The binder, a nanobody, covers a surface of a Mycoplasmatota PTS EIIA type-1 domain-containing protein that is formed mainly by strands and loops. Leucine, valine, methionine and tyrosine side chains lie there among polar and charged ones.

Target sequence: MLLSFKKPIEGTYLDITHAKDDVFSQKLLGPGFVVKPINPQIVSPIYGKIKMIYPTHHAIAISNDEVDILIHVGLNETLRNPSYFKLHVSLHDEVKQGDLLLELLIKDLELKEQDLSTPVVFVQKKDFKILETNHDILTLDIKD

Starting nanobody: EVQLVESGGGLVQAGGSLRLSCVASGISFSELLAAWYRQPPGNERDWVATILDSFTNYADSVKGRFTVSRDNAKNTLYLQMNSLEPEDTATYYCWDRYNRIWGQGTLVTVSS

Co-folded model of the target and the binder:
Amino acid sequence: MLLSFKKPIEGTYLDITHAKDDVFSQKLLGPGFVVKPINPQIVSPIYGKIKMIYPTHHAIAISNDEVDILIHVGLNETLRNPSYFKLHVSLHDEVKQGDLLLELLIKDLELKEQDLSTPVVFVQKKDFKILETNHDILTLDIKD
Amino acid sequence: EVQLVESGGGLVQAGGSLRLSCVASGISFSELLAAWYRQPPGNERDWVATILDSFTNYADSVKGRFTVSRDNAKNTLYLQMNSLEPEDTATYYCWDRYNRIWGQGTLVTVSS
């Protein structure tokens, strides 16, 4: 199916197989990207509803009728603390593409010194393909 | 101390069903990225299913036959295994990504 996808995080995007974590790199939750962020803001990649906010605030999921998108900030245990995050949304909120969801309360120097690699996962999907890129908006073909 | 304990394994005939349980202590399953793995006799440990909150994913070999679920009130993760085949014979392990701990395993034997 075709999806309009705004890059939720400013940074370097790699295929999720490049994640330094076997759960994500082996696609055990699904295919996607791993992002090395350069900016603390995390925005909604789609129009949808907030389906999950993990208690430690490091993981959030946005859903529509076709896809669940998981954003999992960091690959280490350091970020499993809600004090590092500012929530701008609540569970079940409806959001627009580009709406601010979450901010990292971590200074720019710490972004470079910590492995804040962030999986962005199309949950339970099999694969995806980038059909078109227009700045920070991607047209994706997502496969079941 | 965080511990995971699997149970529910046993001998079952092909086509049958079993439900495995994994009970956590020292941590809540609502805070886990958890998975089921299995190790066939004489082989390496294989991924079976993953669960994070309400999200699940399955290996192709078990998709449609196995279902992972959890009961937060009982702090228990389940693996419902239907339409079992002799190739499903393995020791089944529960695993938690965040604490990087394994259960001790429960043996499932599927006879033809």

Every structure and outcome here reflects a computed picture of the interface rather than a measurement. Numbering is sequential along each chain, without an antibody scheme. Each candidate is built from and compared with the parent, the best design so far.

## Candidate 1: positions 52, 55 and 98

Changing leucine 52 to serine, phenylalanine 55 to glutamate and tyrosine 98 to arginine is predicted to diminish binding sharply. In the parent, the two CDR2 residues cover a hydrophobic target patch including Leu29, Met52, Leu70 and Val123, while CDR3's Tyr98 hydrogen-bonds to target His58 and His72. The candidate cannot be placed reliably, and no single substitution can be blamed.

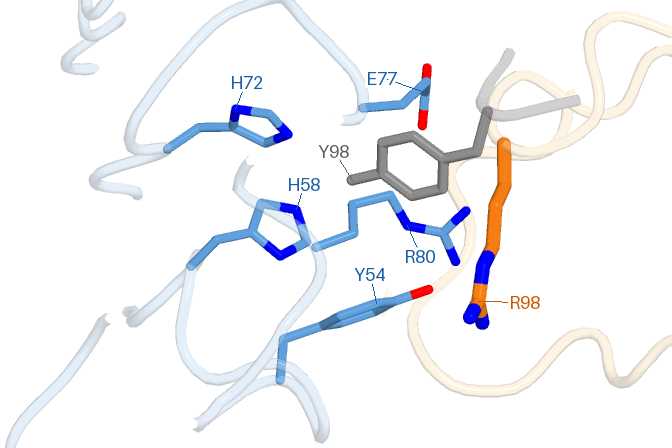
Tyrosine 98 to arginine, overlaid on the parent's pose, with the old side chain gray, the new one orange and target Tyr54, His58, His72, Glu77 and Arg80 blue. Throughout, dashed lines are the polar contacts of just the one model drawn; only those that persist from model to model count as bonds in the text.

## Candidate 2: position 52

With leucine 52 to arginine, predicted affinity decreases greatly. The leucine rests against target Leu29, Tyr54 and Leu70. No dependable binding geometry emerges for arginine, probably because burying a charge there is costly.

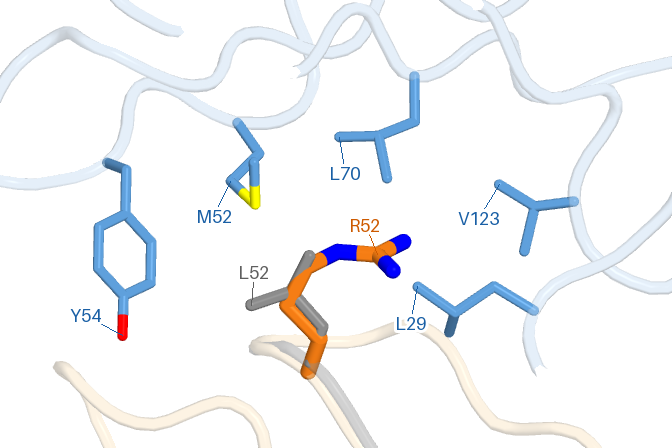
Leucine 52 to arginine, overlaid on the parent's pose near target Leu29, Tyr54 and Leu70.

## Candidate 3: position 52

Leucine 52 to phenylalanine is predicted to boost binding. The ring keeps leucine's contacts and also reaches target Ala59 and His72, apparently filling the site more completely while remaining nonpolar. Binder Tyr98 loses its contact with target Tyr54, but the candidate still becomes the parent.

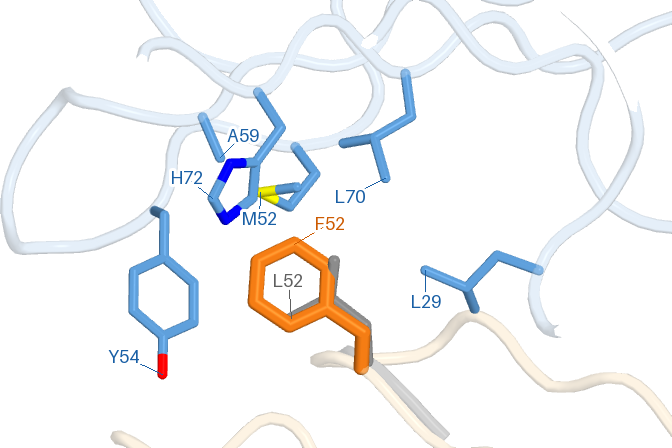
Leucine 52 to phenylalanine among target Leu29, Tyr54, Ala59, Leu70 and His72.

## Candidate 4: positions 31, 55 and 97

Together, glutamate 31 to histidine, phenylalanine 55 to leucine and arginine 97 to lysine come out ahead in the prediction. In CDR1, His31 now lies against target Tyr54, while the backbone hydrogen bonds from binder positions 30 and 31 to that tyrosine disappear. Binder Leu55 trades target Asp68 for Leu70, a more natural partner for a nonpolar side chain.

In CDR3, Lys97 retains the salt bridge to target Asp21 and the contact with target Val23, but lacks arginine's hydrogen bond to the target's Leu75 backbone. The credit cannot be divided, and all three substitutions join Phe52 in the new parent.

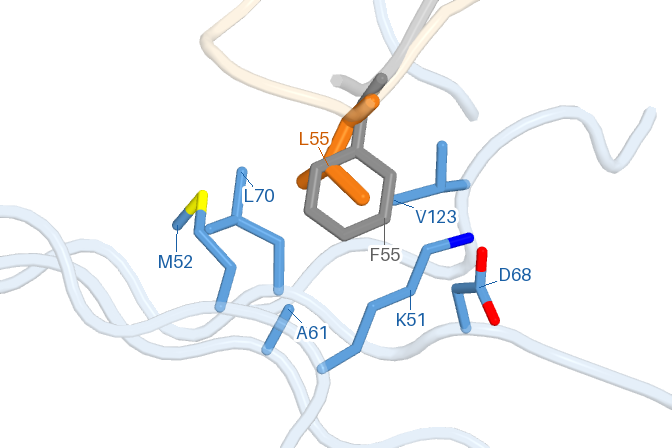
Phenylalanine 55 to leucine beside target Lys51, Met52, Ala61, Asp68, Leu70 and Val123.

## Candidate 5: position 57

Asparagine 57 to aspartate is computed to be highly unfavorable. This CDR2 asparagine hydrogen-bonds to the backbone of target Lys27 and Leu28, and with aspartate the binder's placement becomes uncertain. Aspartate has a similar shape but is charged and cannot donate a side-chain hydrogen bond, which likely explains the loss.

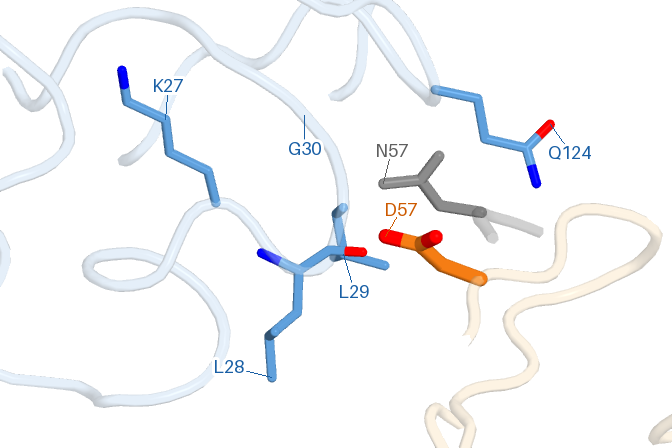
Asparagine 57 to aspartate near target Lys27, Leu28, Leu29 and Gln124.

## Candidate 6: position 55

The candidate with leucine 55 to valine is predicted to bind much more weakly. Leucine reaches target Lys51, Met52, Ala61, Leu70 and Val123, whereas valine keeps only Val123. Binder Phe52 also loses target Leu29. Valine, shorter and branched next to the backbone, seems unable to fill the site.

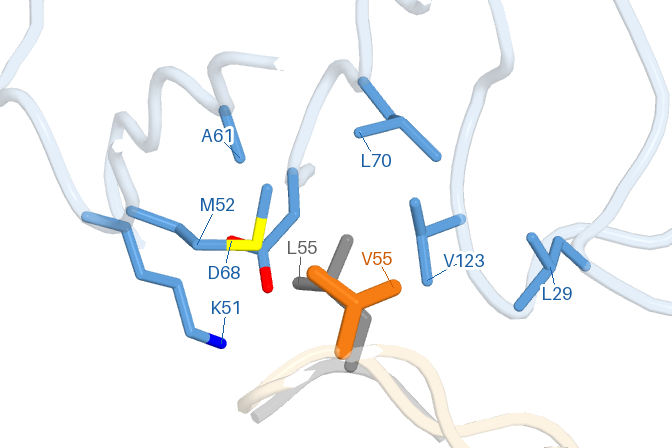
Leucine 55 to valine with target Met52, Ala61, Leu70 and Val123.

## Candidate 7: position 50

Predicted affinity decreases on changing threonine 50 to serine in CDR2. The hydrogen bond to the target's Leu28 backbone survives, but contact with target Leu29 goes, as do binder Thr56's hydrogen bonds to target Gln124. Threonine's methyl group apparently supplies useful packing.

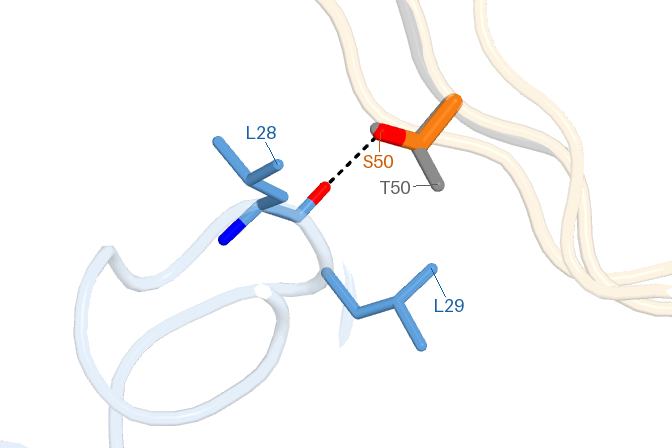
Threonine 50 to serine beside target Leu28 and Leu29.

## Candidate 8: positions 53, 54 and 98

Aspartate 53 to glutamate, serine 54 to valine and tyrosine 98 to aspartate leave predicted affinity about level. In CDR2, Glu53 keeps target Met52 and adds target Tyr54, and Val54 settles against target Lys51. Binder Tyr98 only grazes the target in this parent, and Asp98 makes no lasting contact. The added contacts bring no net gain, so the parent stays.

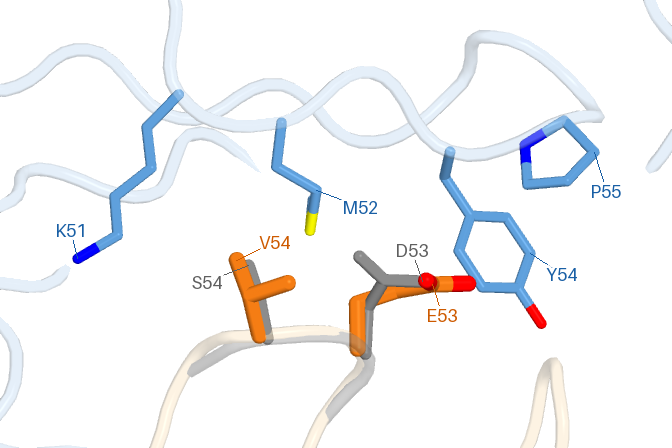
Aspartate 53 to glutamate and serine 54 to valine near target Lys51, Met52 and Tyr54.

## Candidate 9: positions 52, 55 and 58

Combining phenylalanine 52 to glycine, leucine 55 to valine and tyrosine 58 to isoleucine comes out far behind in the prediction. No reliable complex results. Glycine removes the ring covering target Tyr54 and Leu70, and valine is already unfavorable alone. Binder Tyr58 only brushes target Gln124, and its share is unknown.

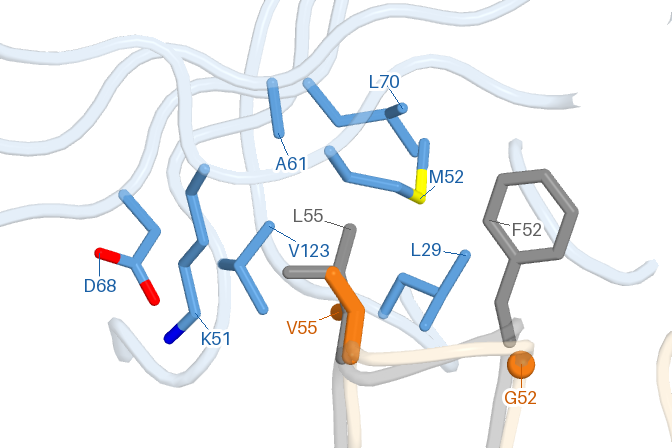
Leucine 55 to valine and phenylalanine 52 to glycine, overlaid on the parent's pose near target Leu29, Met52 and Leu70.

## Candidate 10: position 32

Leucine 32 to tyrosine is computed to be roughly neutral and is not kept. The CDR1 leucine leans on target Tyr54, which the replacement only skims, suggesting that this contact contributes little.

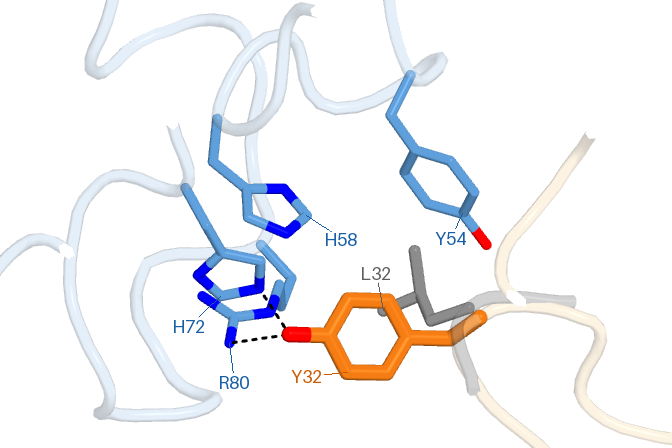
Leucine 32 to tyrosine near target Tyr54, His58, His72 and Arg80.

## Candidate 11: position 52

Phenylalanine 52 to tryptophan is predicted to diminish binding. The larger ring keeps most of phenylalanine's partners but loses target Leu29, and binder Thr56 loses its backbone hydrogen bond to target Gln124. The extra bulk may shift CDR2 out of its best fit.

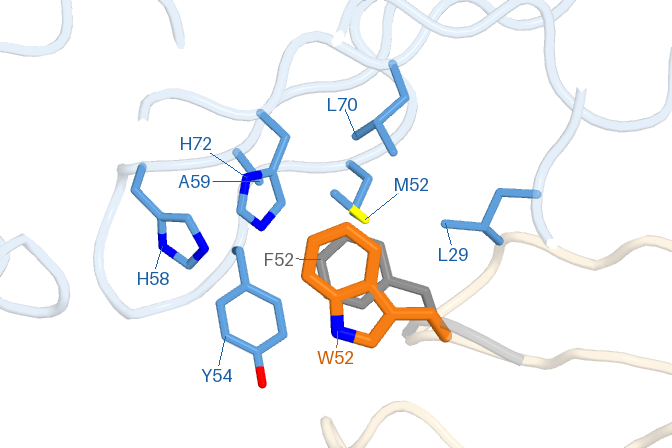
Phenylalanine 52 to tryptophan among target Leu29, Met52, Tyr54, Leu70 and His72.

## Candidate 12: position 32

With leucine 32 to valine, predicted binding is essentially unchanged, and the parent stays. Like tyrosine, valine has only glancing contact with target Tyr54, so leucine's closer fit again looks dispensable.

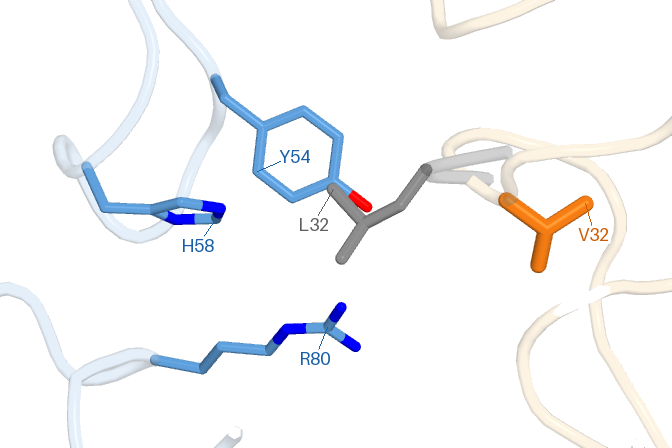
Leucine 32 to valine near target Tyr54, His58 and Arg80.

## Candidate 13: positions 31, 54 and 55

After histidine 31 to isoleucine, serine 54 to asparagine and leucine 55 to asparagine, predicted affinity decreases steeply. The parent's His31 meets target Tyr54 and its Ser54 is peripheral, but the new contacts are too uncertain to read. A polar amide replacing leucine against target Leu70 and Val123 is a plausible cause, though it is not tested alone.

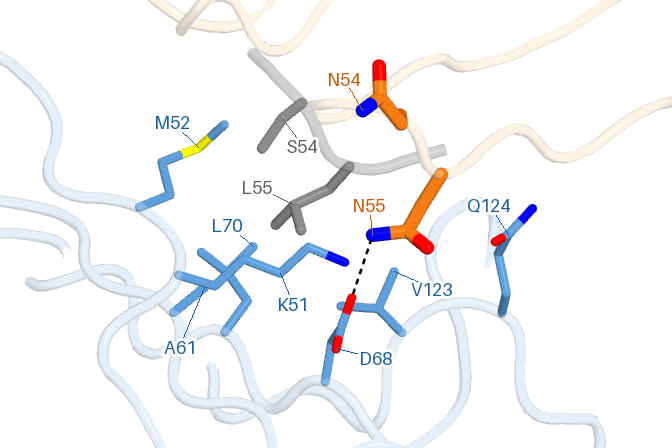
Leucine 55 to asparagine and serine 54 to asparagine near target Lys51, Met52, Leu70 and Val123.

## Candidate 14: position 55

Leucine 55 to arginine is computed to be strongly unfavorable, leaving no well-defined binding mode. A long, charged side chain probably fits poorly where leucine meets target Ala61, Leu70 and Val123, and target Lys51 may repel it.

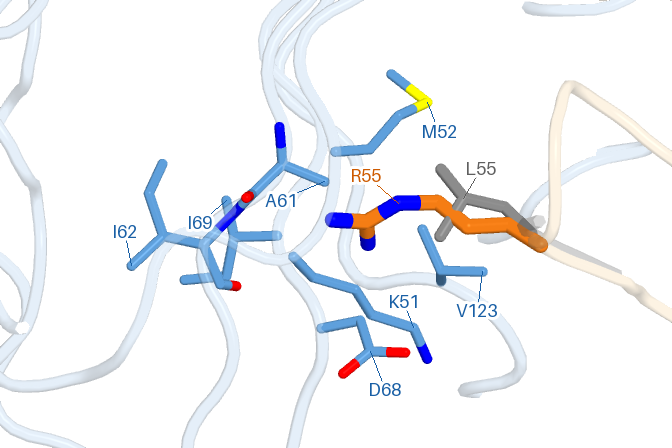
Leucine 55 to arginine, overlaid on the parent's pose near target Lys51, Ala61, Asp68 and Val123.

## Candidate 15: positions 52, 55 and 98

Carrying phenylalanine 52 to lysine, leucine 55 to proline and tyrosine 98 to asparagine, this candidate is predicted to bind far more weakly. Its position on the target is unresolved. Losing both hydrophobic side chains around target Met52 and Leu70 is the likely reason, and proline may also distort CDR2.

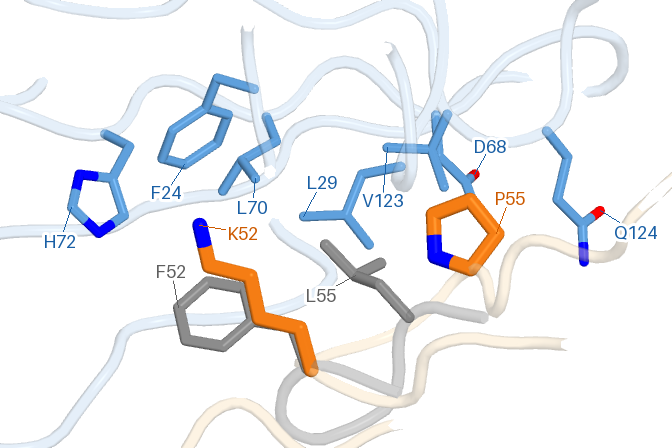
Phenylalanine 52 to lysine and leucine 55 to proline, overlaid on the parent's pose near target Leu29, Leu70 and Val123.

## Candidate 16: positions 33, 55 and 56

Leucine 33 to isoleucine, leucine 55 to isoleucine and threonine 56 to isoleucine together come out far behind in the prediction. Binder Ile55 keeps only target Ala61 and Val123, and binder Ile56 holds target Gln124 by the backbone hydrogen bond alone.

Gains elsewhere do not compensate: CDR1's Ile33 adds target Phe24, binder Ser30 hydrogen-bonds to target Tyr54, and binder Arg100 forms a salt bridge with target Asp22. The resemblance to valine suggests that branching near the backbone suits position 55 poorly, though the effects are not separated.

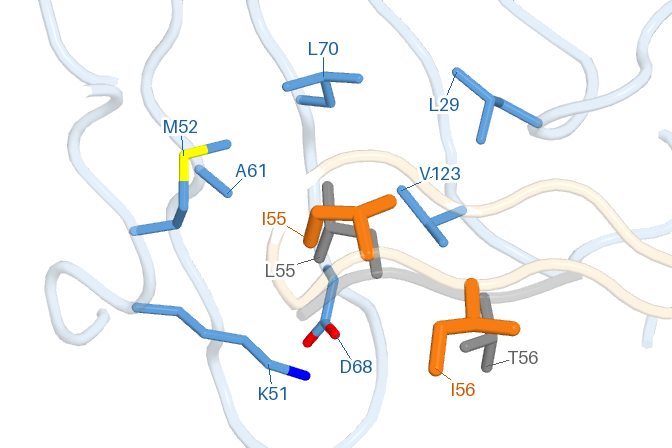
Leucine 55 to isoleucine and threonine 56 to isoleucine near target Met52, Ala61, Leu70 and Val123.

## Candidate 17: position 98

Tyrosine 98 to isoleucine makes little difference to predicted affinity and is not kept. Tyrosine lightly touches target His72, Glu77 and Arg80, and isoleucine only brushes Glu77. A new hydrogen bond from binder Lys63 to the target's Gln124 backbone brings no evident benefit.

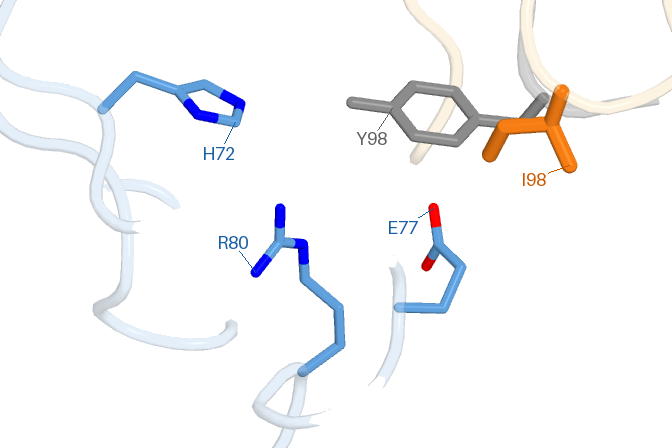
Tyrosine 98 to isoleucine near target His72, Glu77 and Arg80.

## What the predictions favor

Candidate 4 is the best design overall and is predicted to bind much more tightly than the start. It carries glutamate 31 to histidine, leucine 52 to phenylalanine, phenylalanine 55 to leucine and arginine 97 to lysine.

Final sequence: EVQLVESGGGLVQAGGSLRLSCVASGISFSHLLAAWYRQPPGNERDWVATIFDSLTNYADSVKGRFTVSRDNAKNTLYLQMNSLEPEDTATYYCWDKYNRIWGQGTLVTVSS

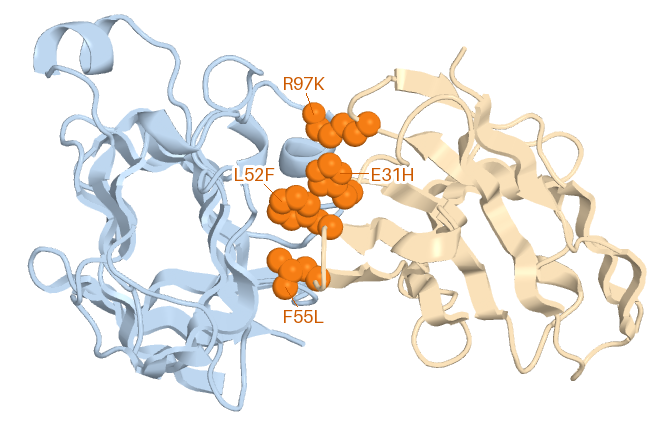
The final complex, with the target pale blue, the binder pale orange and side chains that differ from the start as orange spheres.

The predictions favor a CDR2 that fits well-shaped nonpolar side chains onto the patch around target Met52 and Leu70: phenylalanine at 52 and leucine at 55. Beside them, binder Thr50 and Asn57 hydrogen-bond to the target's loop backbone around Leu28, and even close relatives of these residues do worse. The modelled interface also pairs binder Trp47 with target Leu28, binder Leu33 and Trp95 with target Val23, and binder Asp60 and Lys97 with target Lys126 and Asp21, respectively, although none is tested alone.

Binder positions 32 and 98 tolerate change, as 53 and 54 appear to in combination. The predictions argue against charge at 52, 55 or 57, a ring as large as tryptophan at 52, and side chains that branch next to the backbone at 55.